# Fitting an antibody to a helix and its turn

How does an antibody grip a surface made largely of small and polar side chains? This site offers a helix with a modest hydrophobic patch, a turn with exposed backbone, and charges of both signs nearby. Water already suits the polar groups, so a binder that covers them has to offer something in return.

Our target is a putative DNA binding domain protein of the excisionase family, from Deinococcus.

Target sequence: MTNHMTPLDTKDLTPMTDRTTLVPQVYTPKEAETLLRLSKNTVNALLNSGQLRAVRYGRKWLIPHAAIAEFLQAETQ

Starting antibody Fv: VH: QVQLQQSGTELMRPGASVKISCKAFGYTFDEAAINWMKQRPGQGLDWIGYIIPLLDLATNNRKFKGKATLTVDRSSSTAYMELSSLTSEDSAVYYCARGEPGTRYFAYWGQGTLVTVSA VL: DIVLTQSPTYLAVSLGQRATISCRASESVNFYGIELMHWYQQKPGQPPKLLIYRASNLASGIPARFSGSGSRTDFTLTINPVETDDVATYYCQQDRRTPYTFGSGTKLEIK

The predicted pose of the binder on its target:
């Protein structure tokens, strides 16, 4: 949890030399908005419907990296 | 308490269309998907598809493409399923259902709507 | 499509004994360590009732004599001890891939 980063909001903290070096184990809903280029309302609706898989931790959603891949694969069906 | 109330029994002729309603109570309609299932007498369940009301986004099982059309009316918290070009194979009980937030397994079900298609 | 095969189709069990129902998936339903297999009970004239979610988690309001186990492709619903209220048809369901699919069903009777 503490090693999770918001890739697009942390330019000053992360070198911009290679996108593949920034692959977090989990994402926040805000990070998913940026990664998927979707609005806050859309990401929230996808999380609540289960179409974007996540683990609930207290009031927070934790989105596994694999859930992003699954979601993108389902969109091509 | 979450509740889904479906419209009543439909007695139909082949070739007709029918629209089944599923009215939601006890939660914010826009924040959960509505799924639809078909069950023929004495048989198992087929998943028809889901609709996400806030996004007006529906996804159908390929088996029901062209047969079932899923819509919502957000102002009345109601989901609809329209079955077109009815045949005897469409005779079944149809359920709407939803899960807990973030899930694709169904904790809450409507009471079912029987559709009978007779020649 | 992921095909779910249940066995047995019909199961007769004495009151107080253990019932064991199997569900086999045509491909793994594991996602990131989570088993995406669920179980329902259905009595005549009623909608299905959720019993077990994600292989082994007991749904709200379900008695502890129901339990689930398994991984990847092989899953089991256990009812121990069986009571008269358990006469019903049981279905497994996966949500690993669309279309979501249900097992063929197992009808439990008291002998």
């Amino acid at each position: 949890m503490t090693n999770h980063m918001t890739p697009l909001d942390t330019k000053d903290l992360t070198p911009m030399t290679d996108r593949t070096t920034l692959v977090p184990q989990v994402y926040t809903p805000k990070e998913a908005e940026t990664l998927l280029r979707l609005s806050k309302n859309t990401v929230n609706a996808l999380l609540n419907s289960g179409q974007l898989r996540a683990v609930r931790y207290g009031r927070k959603w934790l989105i596994p990296h694999a859930a992003i891949a699954e979601f993108l694969q389902a969109e091509t069906q | 308490q979450v509740q889904l109330q479906q419209s009543g029994t439909e007695l139909m002729r082949p070739g007709a269309s029918v629209k089944i309603s599923c009215k939601a109570f006890g939660y914010t309609f826009d924040e959960a998907a509505i799924n639809w299932m078909k069950q023929r007498p004495g048989q198992g369940l087929d998943w028809i598809g889901y609709i996400i009301p806030l996004l007006d986004l529906a996804t159908n099982n390929r088996k029901f493409k062209g047969k079932a059309t899923l819509t919502v009316d957000r102002s009345s918290s109601t989901a609809y399923m329209e079955l077109s070009s009815l045949t005897s194979e469409d005779s079944a009980v149809y359920y709407c259902a939803r899960g807990e937030p973030g899930t694709r397994y169904f904790a809450y079900w409507g009471q079912g709507t029987l559709v009978t298609v007779s020649a | 499509d992921i095909v779910l095969t249940q066995s047995p189709t019909y199961l007769a069990v004495s009151l107080g004994q253990r019932a064991t129902i199997s569900c086999r998936a045509s491909e793994s339903v594991n996602f990131y360590g989570i088993e995406l297999m669920h179980w329902y009970q259905q009595k005549p004239g009623q909608p299905p009732k959720l019993l077990i979610y994600r292989a082994s988690n007991l749904a709200s309001g379900i008695p502890a004599r129901f339990s689930g186990s398994g991984s990847r492709t092989d899953f089991t619903l256990t009812i121990n001890p069986v009571e008269t209220d358990d006469v019903a048809t049981y279905y497994c369901q996966q949500d690993r891939r669309t279309p979501y699919t249900f097992g063929s069903g197992t009808k439990l009777e008291i002998k």

Numbering runs sequentially along each chain, with binder residues marked VH or VL. Nobody has measured binding here: both the structures and the outcomes are computed predictions. Each trial mutates the parent sequence, meaning the best design so far.

## Trial 1: VH E31R and T103I

We begin at the margins. VH Glu31 grazes target Asn48, and VH Thr103 brushes target Asn48, Ser49 and Gly50. Assessing E31R with T103I, we find predicted binding far weaker than the parent's.

No reliable pose emerges. Either the charge reversal or the bulkier, nonpolar isoleucine could be responsible, and we keep neither.

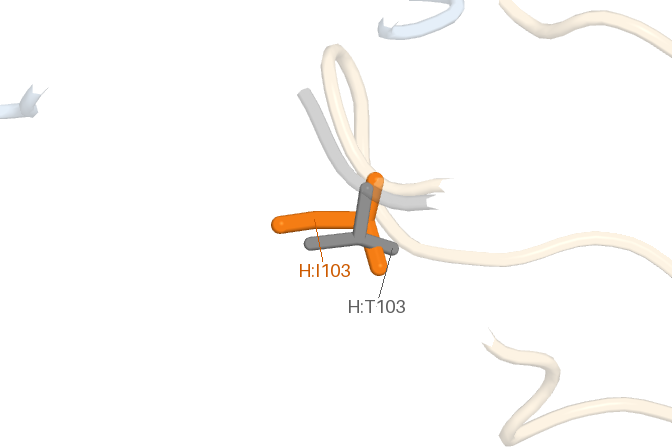
VH T103I is overlaid on the earlier pose, old side chain gray and new orange; target residues, blue in other close-ups, are too distant to draw. Only one of the repeated predictions is pictured each time, with dashes for its possible hydrogen bonds; only those that persist from model to model count as bonds in the text.

## Trial 2: VH G102F

VH Gly102 makes a backbone-to-backbone hydrogen bond with target Asn48. G102F, which adds an aromatic ring, seems to diminish predicted affinity.

The variant's placement is uncertain. Glycine takes little room and allows unusual backbone angles, and the loop may need either property. The parent stays.

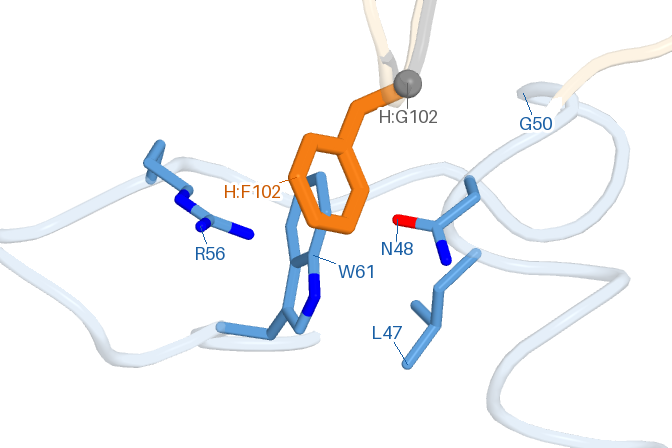
VH G102F is laid onto the earlier pose beside target Leu47, Asn48, Gly50, Arg56 and Trp61.

## Trial 3: VH R104Q and VL R96F

VH Arg104 hydrogen-bonds to the backbone of target Gly50 and Gln51 and lies against target Arg53. VL Arg96 forms a salt bridge with target Glu70. The change is VH R104Q with VL R96F, and the predicted effect is a far looser hold.

The new contacts are unresolved. Phenylalanine cannot make that salt bridge, a plausible cost, though we cannot divide the blame. Both mutations are dropped.

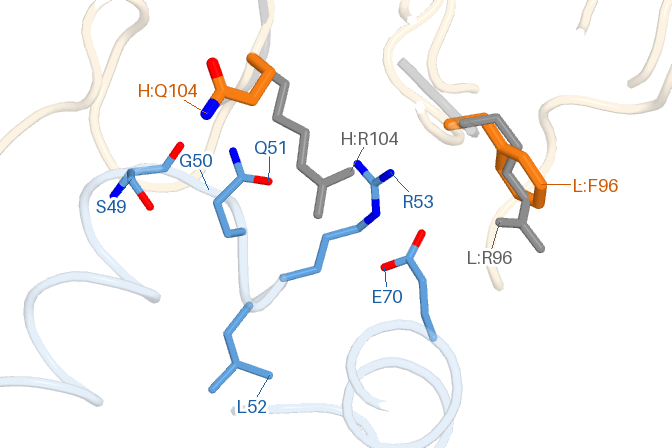
VH R104Q and VL R96F are superimposed on the earlier pose, with target Gly50, Gln51, Arg53 and Glu70.

## Trial 4: VL F31Y

VL Phe31 rests on target Arg53, Ala66 and Ala67. Carrying F31Y, the binder is expected to attach about as firmly.

Tyrosine lies against target Arg53 and Glu70 and hydrogen-bonds to the backbone of target Ala67. That bond may only repay the cost of taking a hydroxyl out of water. We retain phenylalanine.

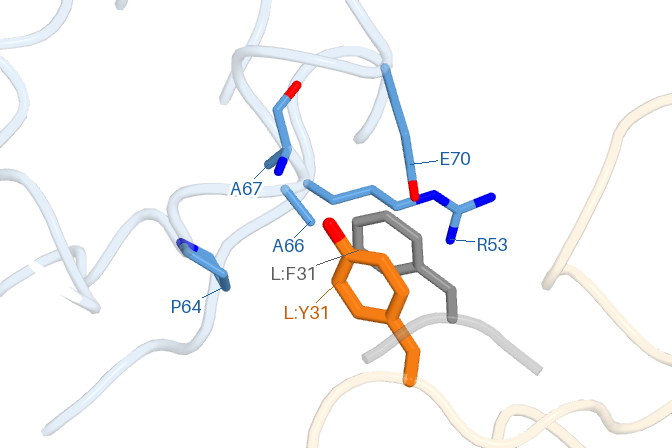
VL F31Y appears with target Arg53, Pro64, Ala66, Ala67 and Glu70.

## Trial 5: VH P101A

VH Pro101, in CDR-H3, skims target Asn48 and Trp61. P101A leaves modelled binding essentially unchanged.

Alanine makes the same faint contacts, suggesting that proline's rigidity is dispensable here. With no gain, the parent stands.

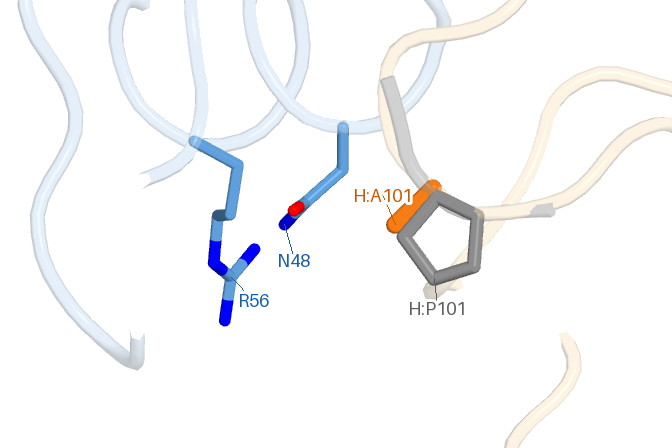
VH P101A is shown near target Asn48 and Arg56, with the old binder laid onto the new pose.

## Trial 6: VL R96K

Now VL Arg96, the partner of target Glu70, becomes lysine. In the R96K variant, the predicted hold is weaker.

There is no dependable pose, but positive charge alone appears insufficient. Arginine's longer reach and forked hydrogen-bonding group may suit the glutamate better, and it stays.

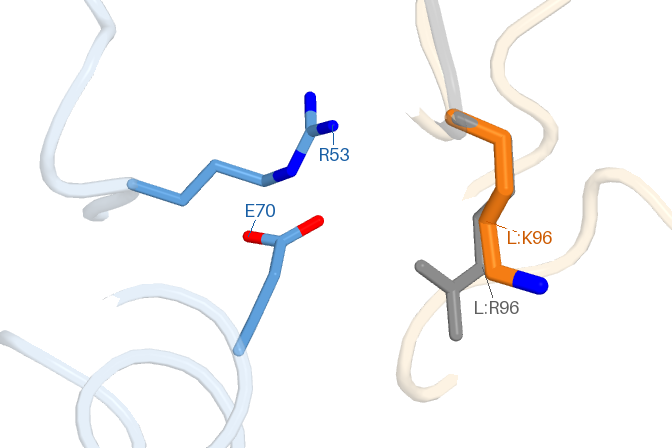
VL R96K is placed on the earlier pose beside target Arg53 and Glu70.

## Trial 7: VH G102W

G102W puts the largest side chain where VH Gly102 bonds to the backbone of target Asn48. This variant's computed binding is weaker than the parent's.

As with phenylalanine, no clear binding geometry emerges. Crowding or lost backbone freedom could explain both results, and glycine remains.

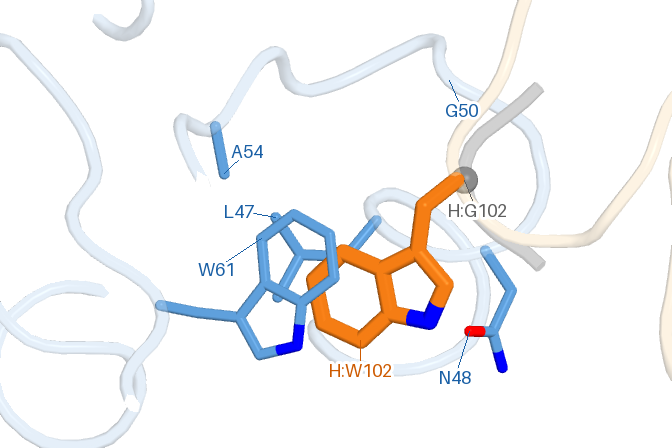
VH G102W is drawn with target Leu47, Asn48, Gly50, Ala54 and Trp61.

## Trial 8: VH E31N and A32L

In CDR-H1, VH Glu31 just reaches target Asn48, while VH Ala32 has no consistent contact. Together, E31N and A32L seem to enhance predicted affinity.

Leucine now presses against target Asn48, and asparagine lightly meets target Ala45, Asn48 and Ser49. Better coverage of the helix may outweigh a lost salt bridge between VL Asp95 and target Arg53. Neither mutation can claim sole credit, and both enter the parent sequence.

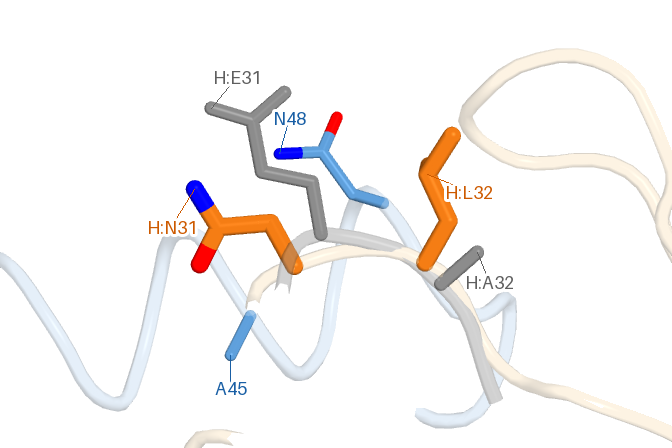
VH E31N and A32L appear beside target Ala45 and Asn48.

## Trial 9: VH R104H

VH Arg104 now bonds to the backbone of target Gly50 and sits against the like-charged target Arg53. We make R104H, and the modelled hold is neither appreciably tighter nor looser.

Histidine still covers target Gly50 and bonds to the backbone of target Ser49. VH Thr59 gains a hydrogen bond to target Gln51, and VL Phe31 reaches target Ala54 and Val55, but VL Arg96 loses a backbone hydrogen bond with target Arg53. These exchanges may cancel. We keep arginine.

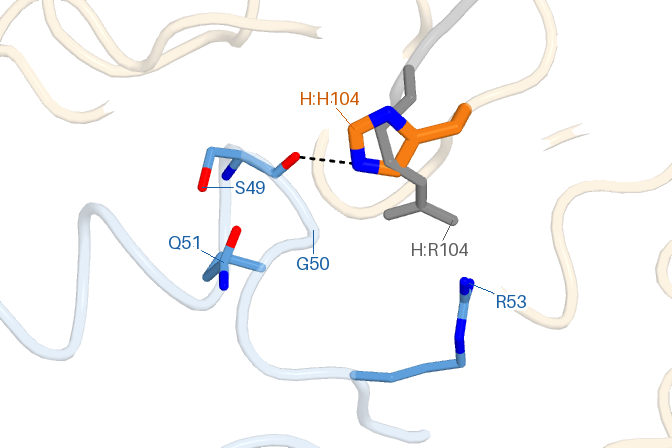
VH R104H is shown with target Ser49, Gly50, Gln51 and Arg53.

## Trial 10: VH I52S and G102Q

VH Ile52 leans on target Ser49, and VH Gly102 bonds to target Asn48. With I52S and G102Q, the binder is predicted to attach less firmly.

Serine only grazes target Ser49 and Gln51. Glutamine keeps the backbone bond, adds one to the backbone of target Ala54, and meets target Trp61. However, the pose shifts, and VH Leu32, VL Phe31 and VL Tyr32 each lose packing. The new contacts apparently fail to compensate, and we discard the pair.

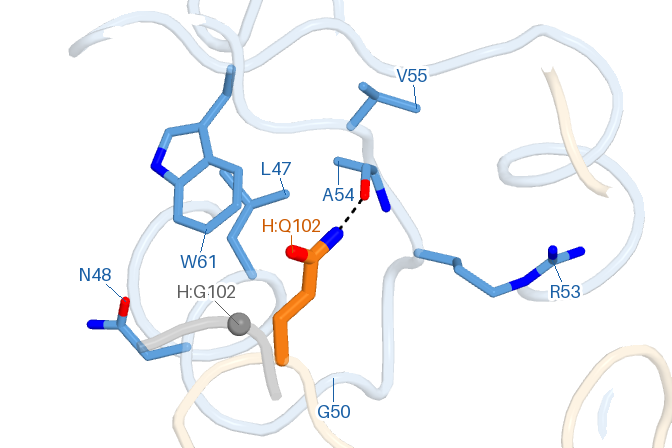
VH G102Q appears among target Asn48, Gly50, Arg53, Ala54 and Trp61.

## Trial 11: VL R97K

VL Arg97 has only glancing contact with target Arg53 and Glu70. R97K leaves predicted binding about the same.

Lysine brushes target Arg53 alone. Unlike its neighbour VL Arg96, this arginine has no salt bridge to lose, which probably explains the tolerance. The parent is unchanged.

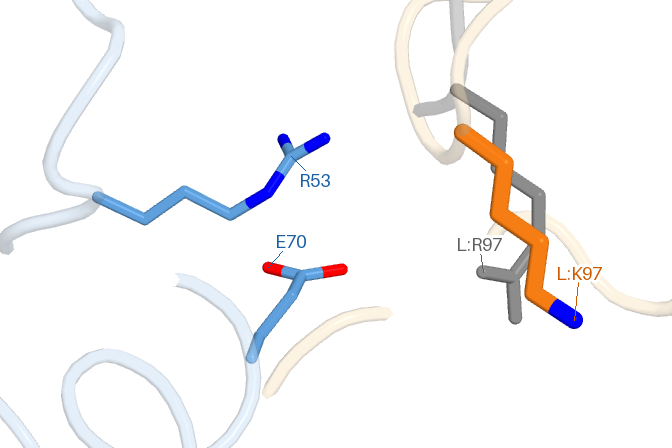
VL R97K is drawn beside target Arg53 and Glu70.

## Trial 12: VH I52E and L54H

In CDR-H2, VH Ile52 contacts target Ser49, and VH Leu54 now rests on target Asn41. In the variant with I52E and L54H, the computed hold is far weaker.

The complex cannot be placed reliably. Burying glutamate's charge could be costly, although histidine may contribute too. Neither goes forward.

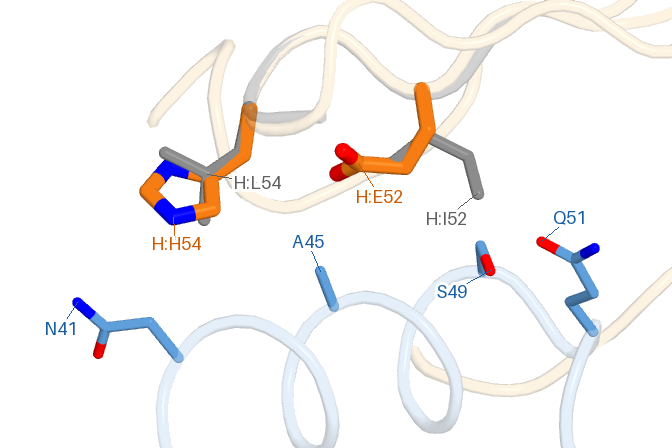
VH I52E and L54H are overlaid on the earlier pose with target Asn41, Ala45, Ser49 and Gln51.

## Trial 13: VH L55G and G102S

VH Leu55 covers target Thr42, Ala45 and Leu46, while VH Gly102 holds the backbone of target Asn48. For the variant combining L55G and G102S, predicted binding is far weaker than the parent's.

No trustworthy pose results. Removing leucine plausibly uncovers the helix's hydrophobic patch, but this trial alone cannot separate the mutations. We keep the parent.

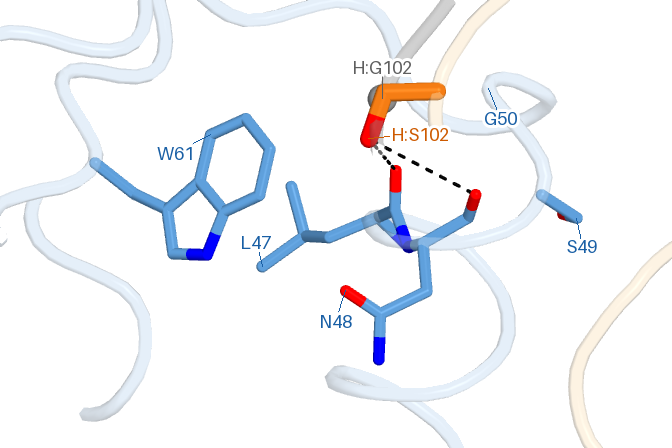
VH G102S appears with target Leu47, Asn48, Ser49, Gly50 and Trp61.

## Trial 14: VH G102S

Here VH Gly102, the backbone partner of target Asn48, changes alone. G102S seems to diminish modelled affinity.

The pose is again uncertain, and even a small side chain appears unwelcome, so glycine stays. The loss is milder than with VH L55G included, suggesting that the leucine matters in its own right.

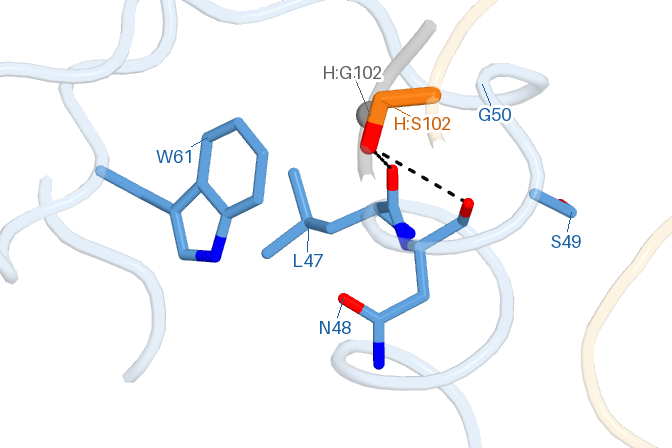
VH G102S is shown beside target Leu47, Asn48, Ser49, Gly50 and Trp61.

## Trial 15: VL Y32V

VL Tyr32 lies against target Pro64 and Ala66, hydrogen-bonding to the latter's backbone. The change is Y32V, and the predicted effect is a tighter hold.

Valine only skims those two residues, so the contacts do not explain the gain. Perhaps a smaller side chain lets neighbouring loops settle more easily. VL Y32V joins the parent sequence.

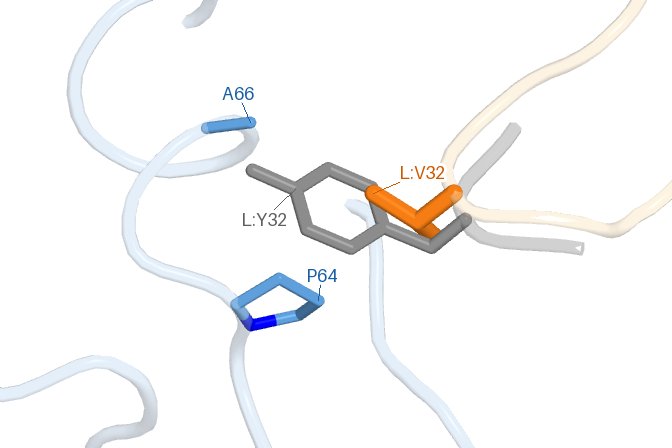
VL Y32V is drawn with target Pro64 and Ala66.

## Trial 16: VH G102T

VH Gly102 still bonds to target Asn48. Carrying G102T, the binder is expected to attach far less firmly.

Yet the backbone bond survives, threonine meets target Trp61, and VH Arg104 gains a salt bridge with target Glu70, while VH Leu54 leaves target Asn41. These contacts hardly explain so large a loss. Threonine's branched side chain may strain a loop suited to glycine, which we retain.

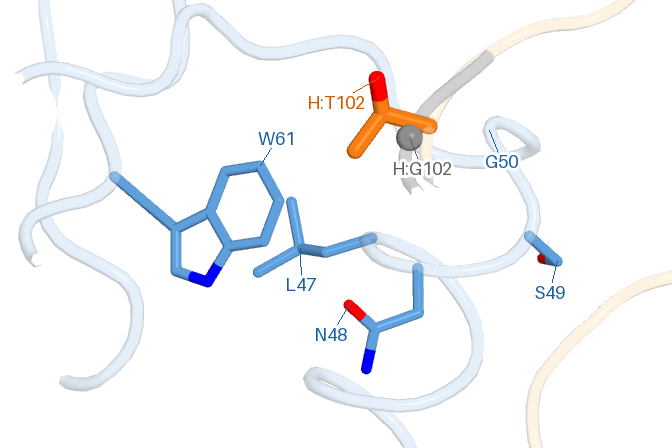
VH G102T appears among target Leu47, Asn48, Ser49, Gly50 and Trp61.

## Trial 17: VH Y50N and L54T

VH Tyr50 rests against target Gln51 and hydrogen-bonds to it, while VH Leu54 contacts target Asn41. Y50N with L54T strengthens predicted binding.

Asparagine scarcely reaches target Gln51, threonine grazes target Ala45, and VL Tyr100 loses its hydrogen bond to target Gln51. Relief of crowding is possible, but the contacts offer no clear explanation. Both mutations enter the parent sequence, their separate effects unknown.

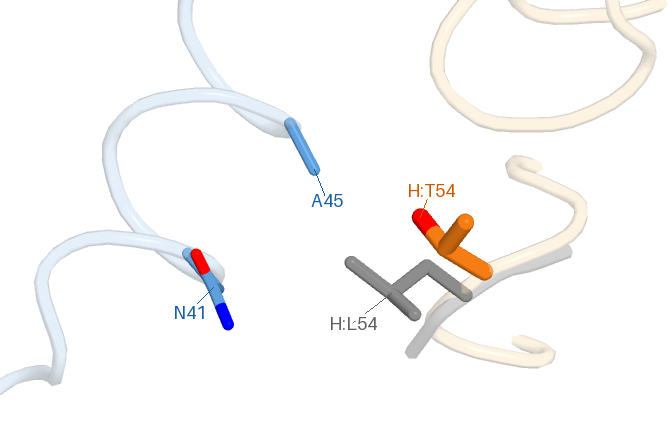
VH L54T is shown near target Asn41 and Ala45.

## Trial 18: VH N31G and VL T98V

VH Asn31 now nestles against target Ala45 and Asn48 and makes a backbone-to-backbone bond with target Ser49. VL Thr98 has no lasting target contact. With VH N31G and VL T98V, the modelled hold is weaker.

Glycine preserves the bond but loses the packing, valine makes no steady contact, and VL Val32 loses its packing against target Pro64. The missing asparagine side chain is a plausible cause, though an indirect effect of VL T98V remains possible. We keep neither.

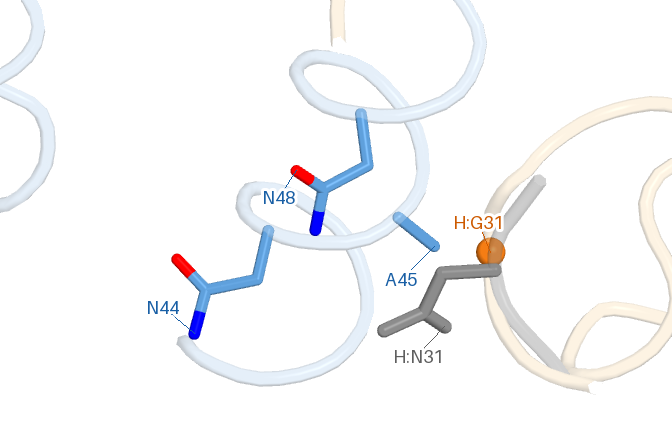
VH N31G appears beside target Asn44, Ala45 and Asn48.

## What this target wants

The best design comes from trial 17 and carries VH E31N, A32L, Y50N and L54T with VL Y32V. It is predicted to bind far better than the start, through a confidently modelled interface.

Final sequence: VH: QVQLQQSGTELMRPGASVKISCKAFGYTFDNLAINWMKQRPGQGLDWIGNIIPTLDLATNNRKFKGKATLTVDRSSSTAYMELSSLTSEDSAVYYCARGEPGTRYFAYWGQGTLVTVSA VL: DIVLTQSPTYLAVSLGQRATISCRASESVNFVGIELMHWYQQKPGQPPKLLIYRASNLASGIPARFSGSGSRTDFTLTINPVETDDVATYYCQQDRRTPYTFGSGTKLEIK

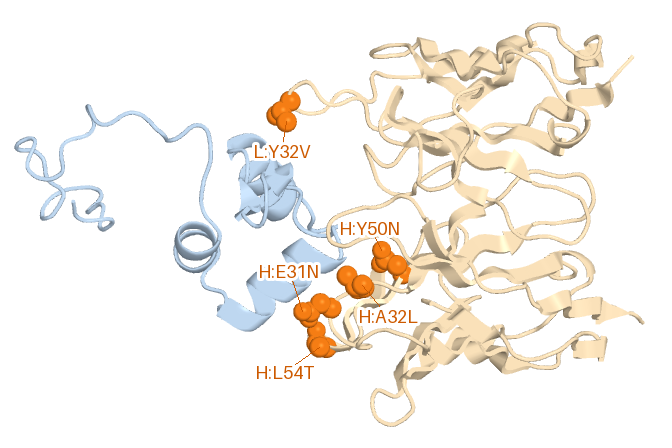
The final complex shows the target in pale blue and the binder in pale orange, with side chains changed from the start as orange spheres.

Along the target helix, the predictions favor close packing. VH Leu55 supplies a hydrophobic side chain for target Thr42, Ala45 and Leu46. VH Asn31 and Leu32 together cover target Asn48, while the nonpolar VH Ala33 and Ile52 meet target Ser49. At the helix's end they favor VH Gly102, since every variant replacing it fares worse. VH position 104 accepts arginine or histidine, each bonding to the target's backbone.

On VL, they favor an aromatic ring at position 31 against target Arg53, compact valine at 32 beside target Pro64, and arginine at 96 for target Glu70. The smaller polar pair at VH positions 50 and 54 is also preferred, despite making less contact.

The predictions argue against adding a side chain at VH position 102 or substituting lysine for VL Arg96 and, less directly, against stripping VH Leu55 or making VH Ile52 polar. On this surface, an extra contact seems worthwhile only if the surrounding loops still fit.